A minibinder against a Nostocaceae DNA-binding response regulator

A phenylalanine on one helix of the target, a DNA-binding response regulator from Nostocaceae, met side chains from both the first and third helices of a 64-residue minibinder. All structures and binding outcomes described here were computed, and none was measured in an experiment.

Target sequence: MTIRVVVIEDQELCRLGIRTAIAQESDMELCGEASCGSEGLELVNSTNPDIVLLDIGLPDINGLEMITRIKKDTSSKVIILSAYSSQNMINEAFACGADSYFLKTTKIESIKNAIRSIYRNEEYLDQAIIKRFLELNHRQSTKIKGKKYNELPTTQEIEILKLIASGCSNKEIANQLFISISTVKSHTGNLFLKLGARDRVNAIIKAQSFGYLEPLPQDWRAIG

Starting binder: PTAEERENSLRLAQRMVKFVFLESDPEMYRLLKRLFDIVMASGDDDRIDDLFAVMFHVLERRLQ

Folding the sequences together gives this model.
């Protein structure tokens, strides 16, 4: 089976690059191109492609509206190609139903891998977009609630948490980790602050809620 | 951000976690997937924020 691809992109050189790259692949075919949103919608509806490569910055129709229209009217998967990586644009594109989001500067080989993965209902995302998402959310998270939960336990603090949950005393923890009891108390104190916990029992409960400890039994009724 | 916007960001973070960890660190993926399912079923805004911070942190460390 050949993956049927449509590209909607107003820049001719970008369309040429995409056309050339898809033509090299025996498992893909470019079944249409459009240079604007209105042409693109007609094309998608008439060809019913598997994958739509959509430039969100089209001159005539809002890119988010394009996503919504394509996802409502067809079963096509939508991969965004964009020069834009603002927080609102990334989040809103996915909320509108985008299946992936790539910067136009990303290598075409990654986009072809995305076409294959998304066609198979697998996740494939541009790492540049992931990094941008993390940059934008880091400041927002720290302003709202990040200072309470902004520092995660270190690897050693997780080891100590697991030992606490298994019933180990501070002395036993110190012996197992080859550190002093004083150091265990310091780590435990930092761990409790990071969890928002006031004592050992409360720390275990919080850690289970956050999933730092081994999962509970699958029967949730037995827990609650 | 609205509750809906916050939930959408968490869903996106979970998709990023799946992409980054599913094959490379299946234990991390299973842990984060389990947390996601628990938090989304609860609908607790404080737990949504907590999980977002956890996912954000592990993605940051992996991509560094």
């Amino acid at each position: 089976m050949t993956i049927r691809v449509v590209v909607i992109e107003d820049q001719e050189l970008c369309r040429l690059g995409i056309r050339t790259a898809i033509a090299q692949e025996s498992d893909m075919e470019l079944c249409g191109e459009a240079s604007c949103g209105s042409e693109g919608l007609e094309l998608v509806n008439s060809t019913n492609p598997d994958i739509v490569l959509l430039d969100i910055g089209l001159p005539d129709i809002n890119g988010l509206e394009m996503i919504t229209r394509i996802k409502k009217d067809t079963s096509s998967k939508v991969i965004i190609l964009s020069a834009y990586s603002s927080q609102n644009m990334i989040n809103e594109a996915f909320a509108c139903g985008a299946d992936s989001y790539f910067l136009k500067t990303t290598k075409i080989e990654s986009i072809k891998n995305a076409i294959r993965s998304i066609y198979r209902n697998e996740e494939y995302l541009d790492q540049a977009i992931i990094k941008r998402f993390l940059e934008l959310n880091h400041r927002q998270s720290t302003k709202i609630k990040g200072k309470k939960y902004n520092e995660l336990p270190t690897t050693q603090e997780i080891e100590i948490l697991k030992l606490i949950a298994s019933g180990c005393s501070n002395k036993e923890i110190a012996n197992q980790l080859f550190i002093s009891i004083s150091t265990v108390k310091s780590h435990t104190g930092n761990l409790f602050l990071k969890l928002g916990a006031r004592d050992r029992v409360n720390a275990i409960i919080k850690a289970q809620s956050f999933g730092y400890l081994e999962p509970l039994p699958q029967d949730w009724r037995a827990i609650g | 951000p609205t509750a809906e916007e916050r939930e959408n960001s968490l869903r996106l973070a979970q998709r990023m976690v799946k992409f980054v960890f599913l094959e490379s660190d299946p234990e991390m993926y299973r842990l984060l997937k389990r947390l996601f399912d628990i938090v989304m079923a609860s609908g607790d805004d404080d737990r949504i924020d907590d999980l977002f911070a956890v996912m954000f942190h592990v993605l940051e460390r992996r991509l560094q």

That phenylalanine, F133, touched binder residues L12, M16 and F52. Nearby, binder R15 formed a salt bridge with target E123. Each trial made replacements in the incumbent, the best binder up to that point.

1. R to E at position 47 left predicted affinity about the same. On binder helix 3, the arginine had rested against target S209, whereas the glutamate found no lasting partner and the binder shifted. That contact seemed dispensable, and the starting design remained the incumbent.

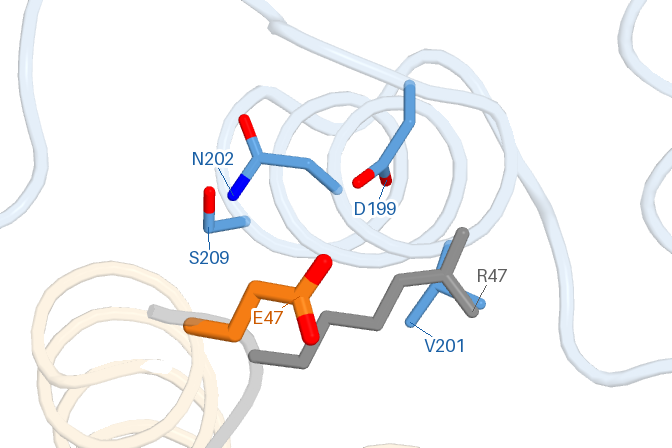
R to E at position 47, with the old side chain gray, the new one orange, and target D199, V201, N202 and S209 blue. The close-ups each come from a single predicted structure, whose polar contacts are dashed; the text goes by what most predictions agree on, which may be fewer bonds.

2. P to S at position 1 came out about level in the prediction and was not kept. The terminal proline's glancing touch on target Q140 disappeared. The binder moved, bringing its L35 against target I205, I38 against V201, and D44 into a salt bridge with R198, without net benefit.

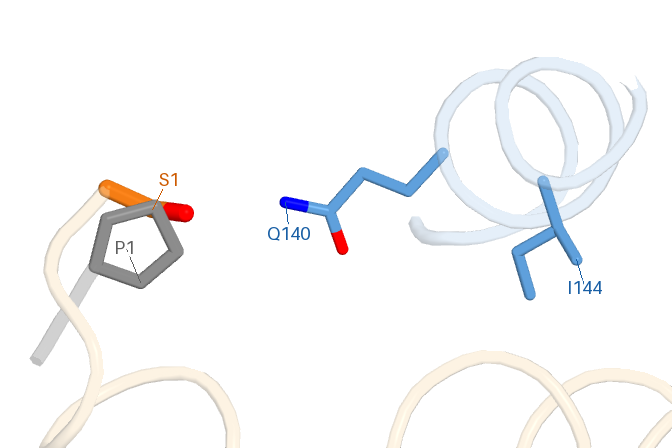
P to S at position 1, with target Q140 and I144.

3. With L to R at position 35, V to I at position 54 and H to Y at position 57, the design was predicted to bind better and became the incumbent. Position 35, on helix 2, left target F210 and G211. On helix 3, position 54 traded target L152 for a brush with I144, and position 57 stayed unengaged. The binder shifted, and its L63 gained target Q127. These contacts did not clearly explain the gain, and no single replacement could be credited.

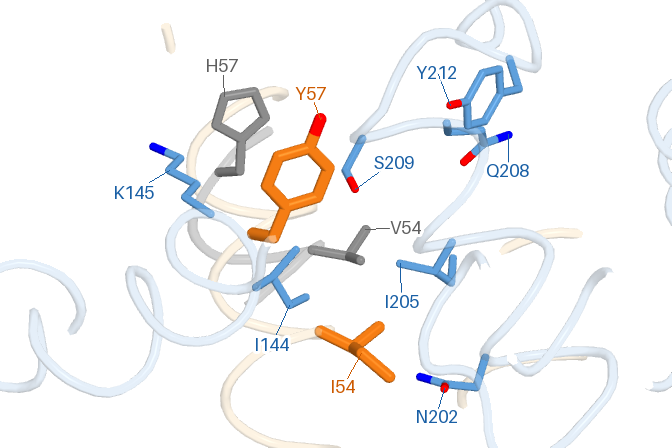
H to Y at position 57 and V to I at position 54, with target I144, K145, N202, I205, Q208, S209 and Y212.

4. F to L at position 19 with L to D at position 32 fell far behind in the prediction, and the variant could not be placed reliably. On helix 1, F19 had lain against target E123, Y124, L125 and I130, while L32 on helix 2 had no regular partner. Losing the ring may have weakened packing, or the aspartate may have disturbed the binder's fold.

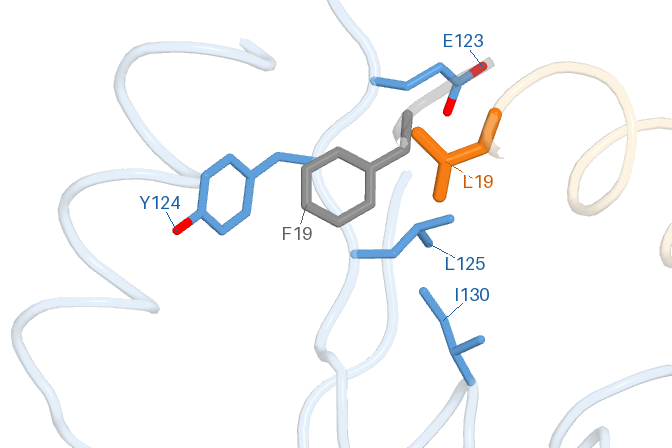
F to L at position 19, laid onto the earlier design's pose, with target E123, Y124, L125 and I130.

5. R to E at position 61 made little difference to predicted binding, so the incumbent stood. Although the binder shifted, neither side chain on helix 3 engaged the target, which probably explained the tolerance of reversed charge.

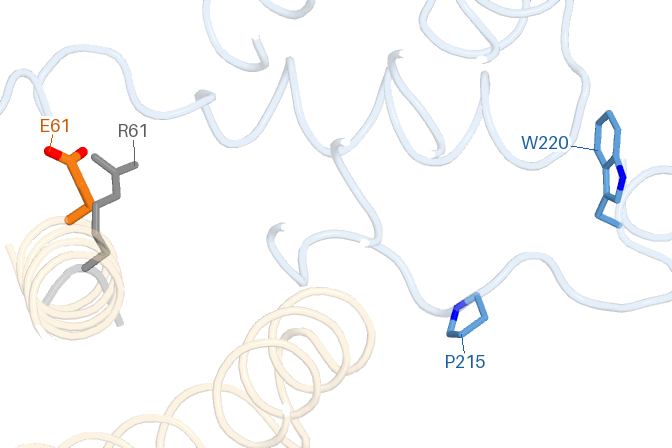
R to E at position 61, with target P215 and W220.

6. F to S at position 52 increased predicted affinity and was carried forward. The ring on helix 3 had by then been leaning on target Q140, and the small, polar serine held no contact. That loss did not explain the improvement.

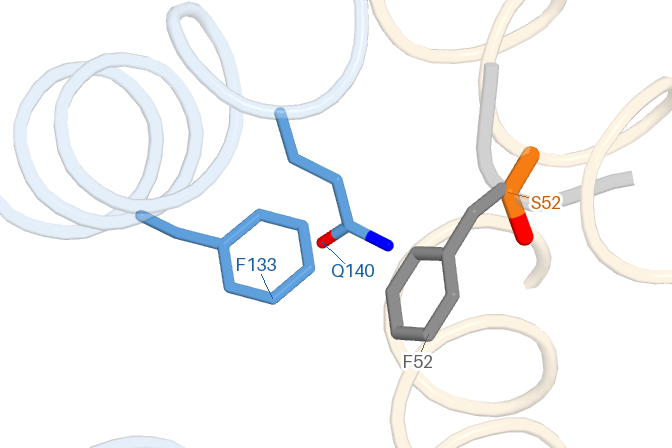
F to S at position 52, with target F133 and Q140.

7. After Y to R at position 57, the design was predicted to bind about as well as before, and tyrosine stayed. The binder moved, but neither residue on helix 3 consistently reached the target.

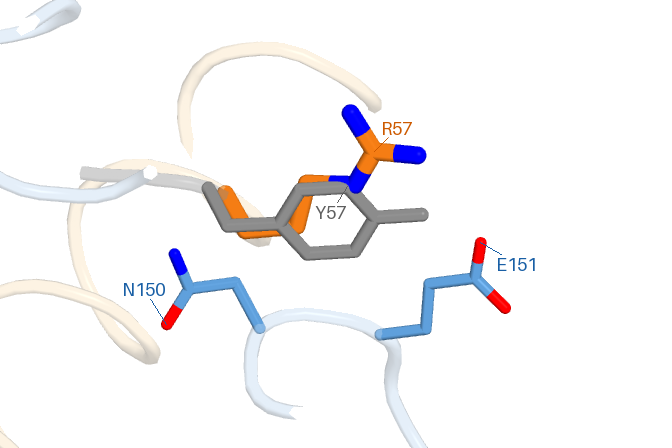
Y to R at position 57, with target N150 and E151.

8. Together, R to P at position 34, F to D at position 56 and E to Q at position 60 decreased predicted affinity sharply. On helix 3, F56 had covered target F133, L134 and N137, but aspartate only grazed L134. Position 60 lost its packing against target L134 and hydrogen bond to H138. Position 34 moved from target G211 to F210, and the repositioned binder gained some contacts but lost others along helix 3. A charge beside hydrophobic residues, the missing hydrogen bond and a proline within helix 2 were all plausible causes.

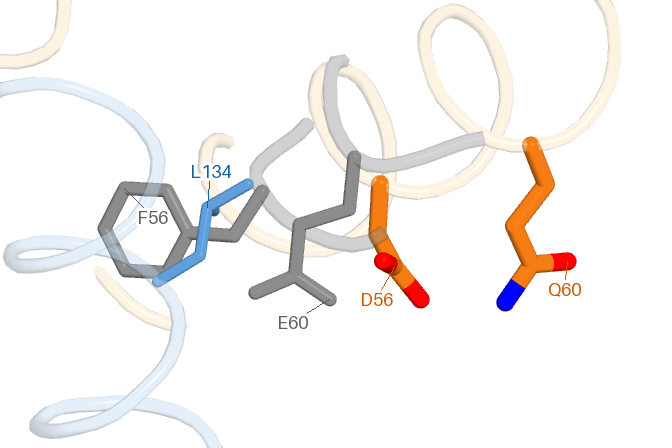
F to D at position 56 and E to Q at position 60, with the old binder laid onto the new pose beside target L134.

9. F to I at position 56 came out ahead in the prediction and entered the incumbent. Isoleucine kept target L134 and N137, gave up F133, and added Q140 and S141. Binder N8 and A13 gained target A95 and F133, respectively, while binder I54 lost L152. A smaller, still hydrophobic side chain may have fitted this target helix more comfortably.

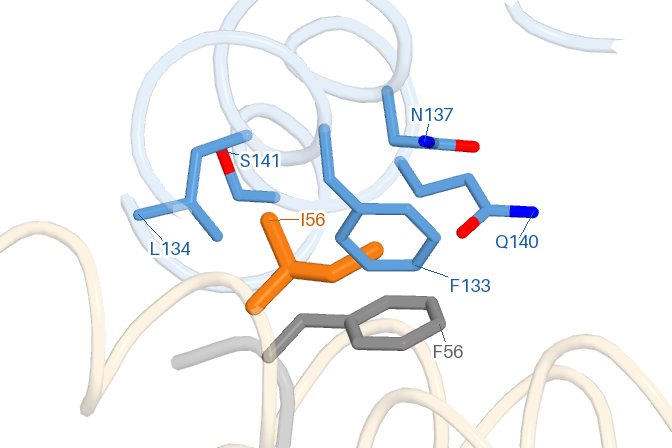
F to I at position 56, with target F133, L134, N137, Q140 and S141.

10. A design carrying R to A at position 15 and R to I at position 47 was predicted to bind far worse. From helix 1, R15 had packed against target F94 and E123, formed the E123 salt bridge, and hydrogen-bonded to the backbone of A98 and D99. Alanine merely brushed target E123 and L125. Binder I47 settled against target S209, and helix 2 lost contacts. The missing arginine network was the likelier cause, though it was not isolated.

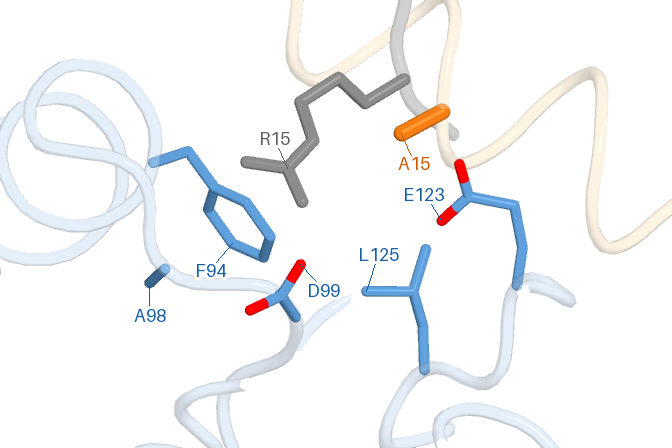
R to A at position 15, with target F94, A98, D99, E123 and L125.

11. E to S at position 27 plus R to Q at position 35 came out behind in the prediction. On helix 2, E27 had formed a salt bridge with target K162, while R35 had come to lie against F210 and G211, hydrogen-bonding to the F210 backbone. Neither replacement preserved these contacts, and the binder shifted, so either could have contributed.

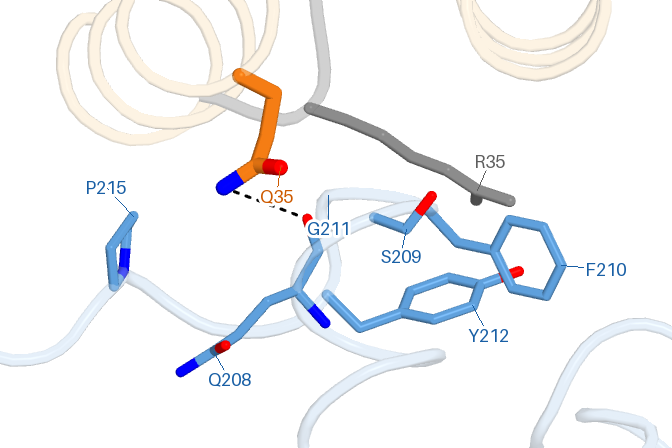
R to Q at position 35, with target Q208, S209, F210, G211, Y212 and P215.

12. R to Q at position 35, made alone, decreased predicted affinity, so arginine was retained. Glutamine kept the hydrogen bond to the backbone of target F210 but lost the packing against F210 and G211. Arginine's length or charge apparently offered something beyond that bond.

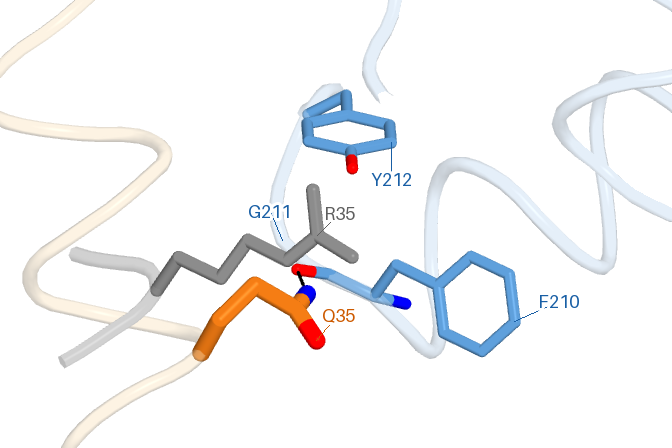
R to Q at position 35, with target F210, G211 and Y212.

13. Combining S to F at position 52 with V to E at position 58 gave a design predicted to bind better, which became the incumbent. The restored ring lay against target F133, N137 and Q140, and binder I56 exchanged Q140 for F133. Position 58, also on helix 3, stayed clear of the target. Removing this ring had helped in trial 6, so it may have fitted better beside binder I56 than F56, but E58 could also have been responsible.

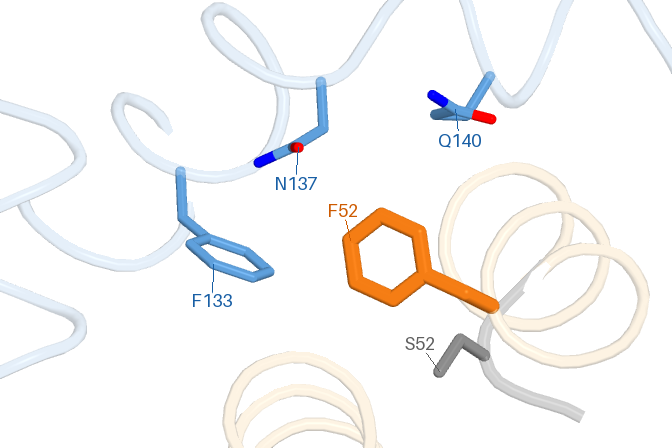
S to F at position 52, with target F133, N137 and Q140.

14. With M to Y at position 16 and D to V at position 50, predicted affinity decreased greatly. The tyrosine on helix 1 kept methionine's contacts with target L125, I130 and F133 and added I129. However, the binder shifted, and its R15 lost the backbone hydrogen bonds to target A98 and D99. On helix 3, position 50 lost a faint touch on target I144. The bulky ring may have displaced R15, although the valine's role remained unresolved.

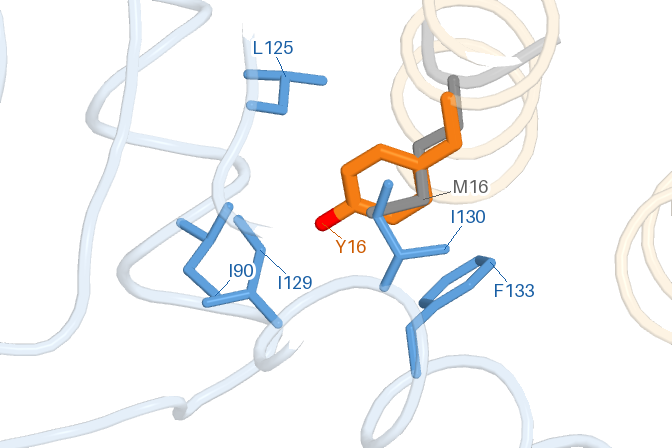
M to Y at position 16, with target I90, L125, I129, I130 and F133.

15. L to V at position 31 left the prediction essentially unchanged and was not adopted. Valine on helix 2 met target Y212, where leucine had lacked a stable partner, but the added contact brought no evident advantage.

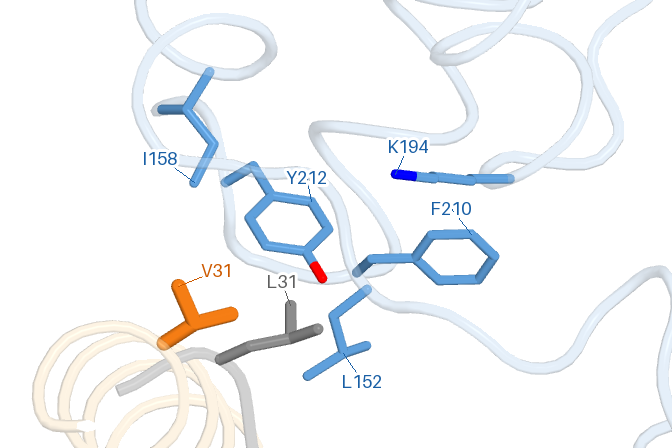
L to V at position 31, with target L152, I158, K194, F210 and Y212.

16. F to Y at position 19 with R to E at position 61 roughly tied the incumbent in the prediction, and neither was kept. Tyrosine preserved the contacts with target E123, Y124, L125 and I130, suggesting room for its hydroxyl. Position 61 remained outside the interface.

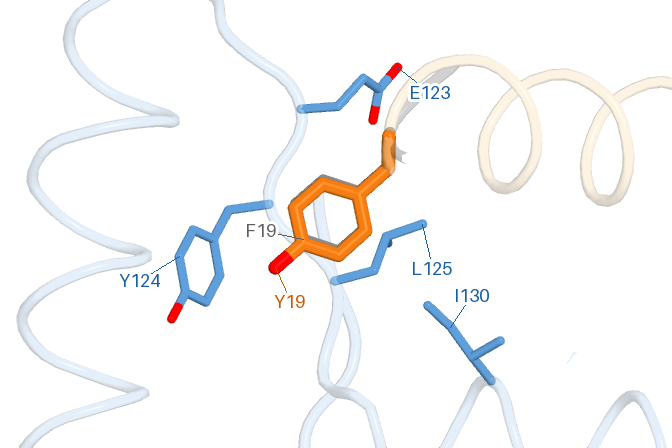
F to Y at position 19, with target E123, Y124, L125 and I130.

The best design came from trial 13 and was predicted to bind far better than the start, with a confidently modelled interface. It carried R35, I54, I56, Y57 and E58, with the original F52 restored.

Final binder: PTAEERENSLRLAQRMVKFVFLESDPEMYRLLKRRFDIVMASGDDDRIDDLFAIMIYELERRLQ

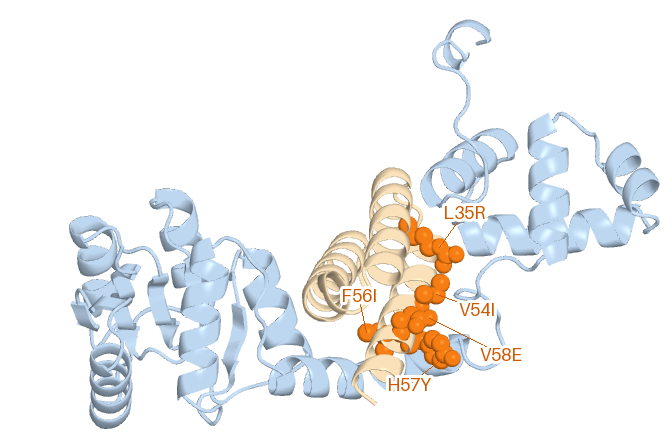
The final complex, with the target pale blue, the binder pale orange, and side chains differing from the start as orange spheres.

The predictions favored an interface carried by binder helices 1 and 3. On helix 1, that meant arginine at position 15 for target E123 and the A98 and D99 backbone, hydrophobic L12 and M16 around target F133, and an aromatic ring at position 19. On helix 3, they favored isoleucine at position 56, accompanied by F52, whose value seemed to depend on context, and E60, which hydrogen-bonded to target H138 and S141. Arginine was preferred to glutamine at binder position 35, although it lay outside the final interface. Binder choices to avoid, each seen only in combination, were alanine at 15, tyrosine at 16, leucine at 19, aspartate at 32 or 56, and proline at 34.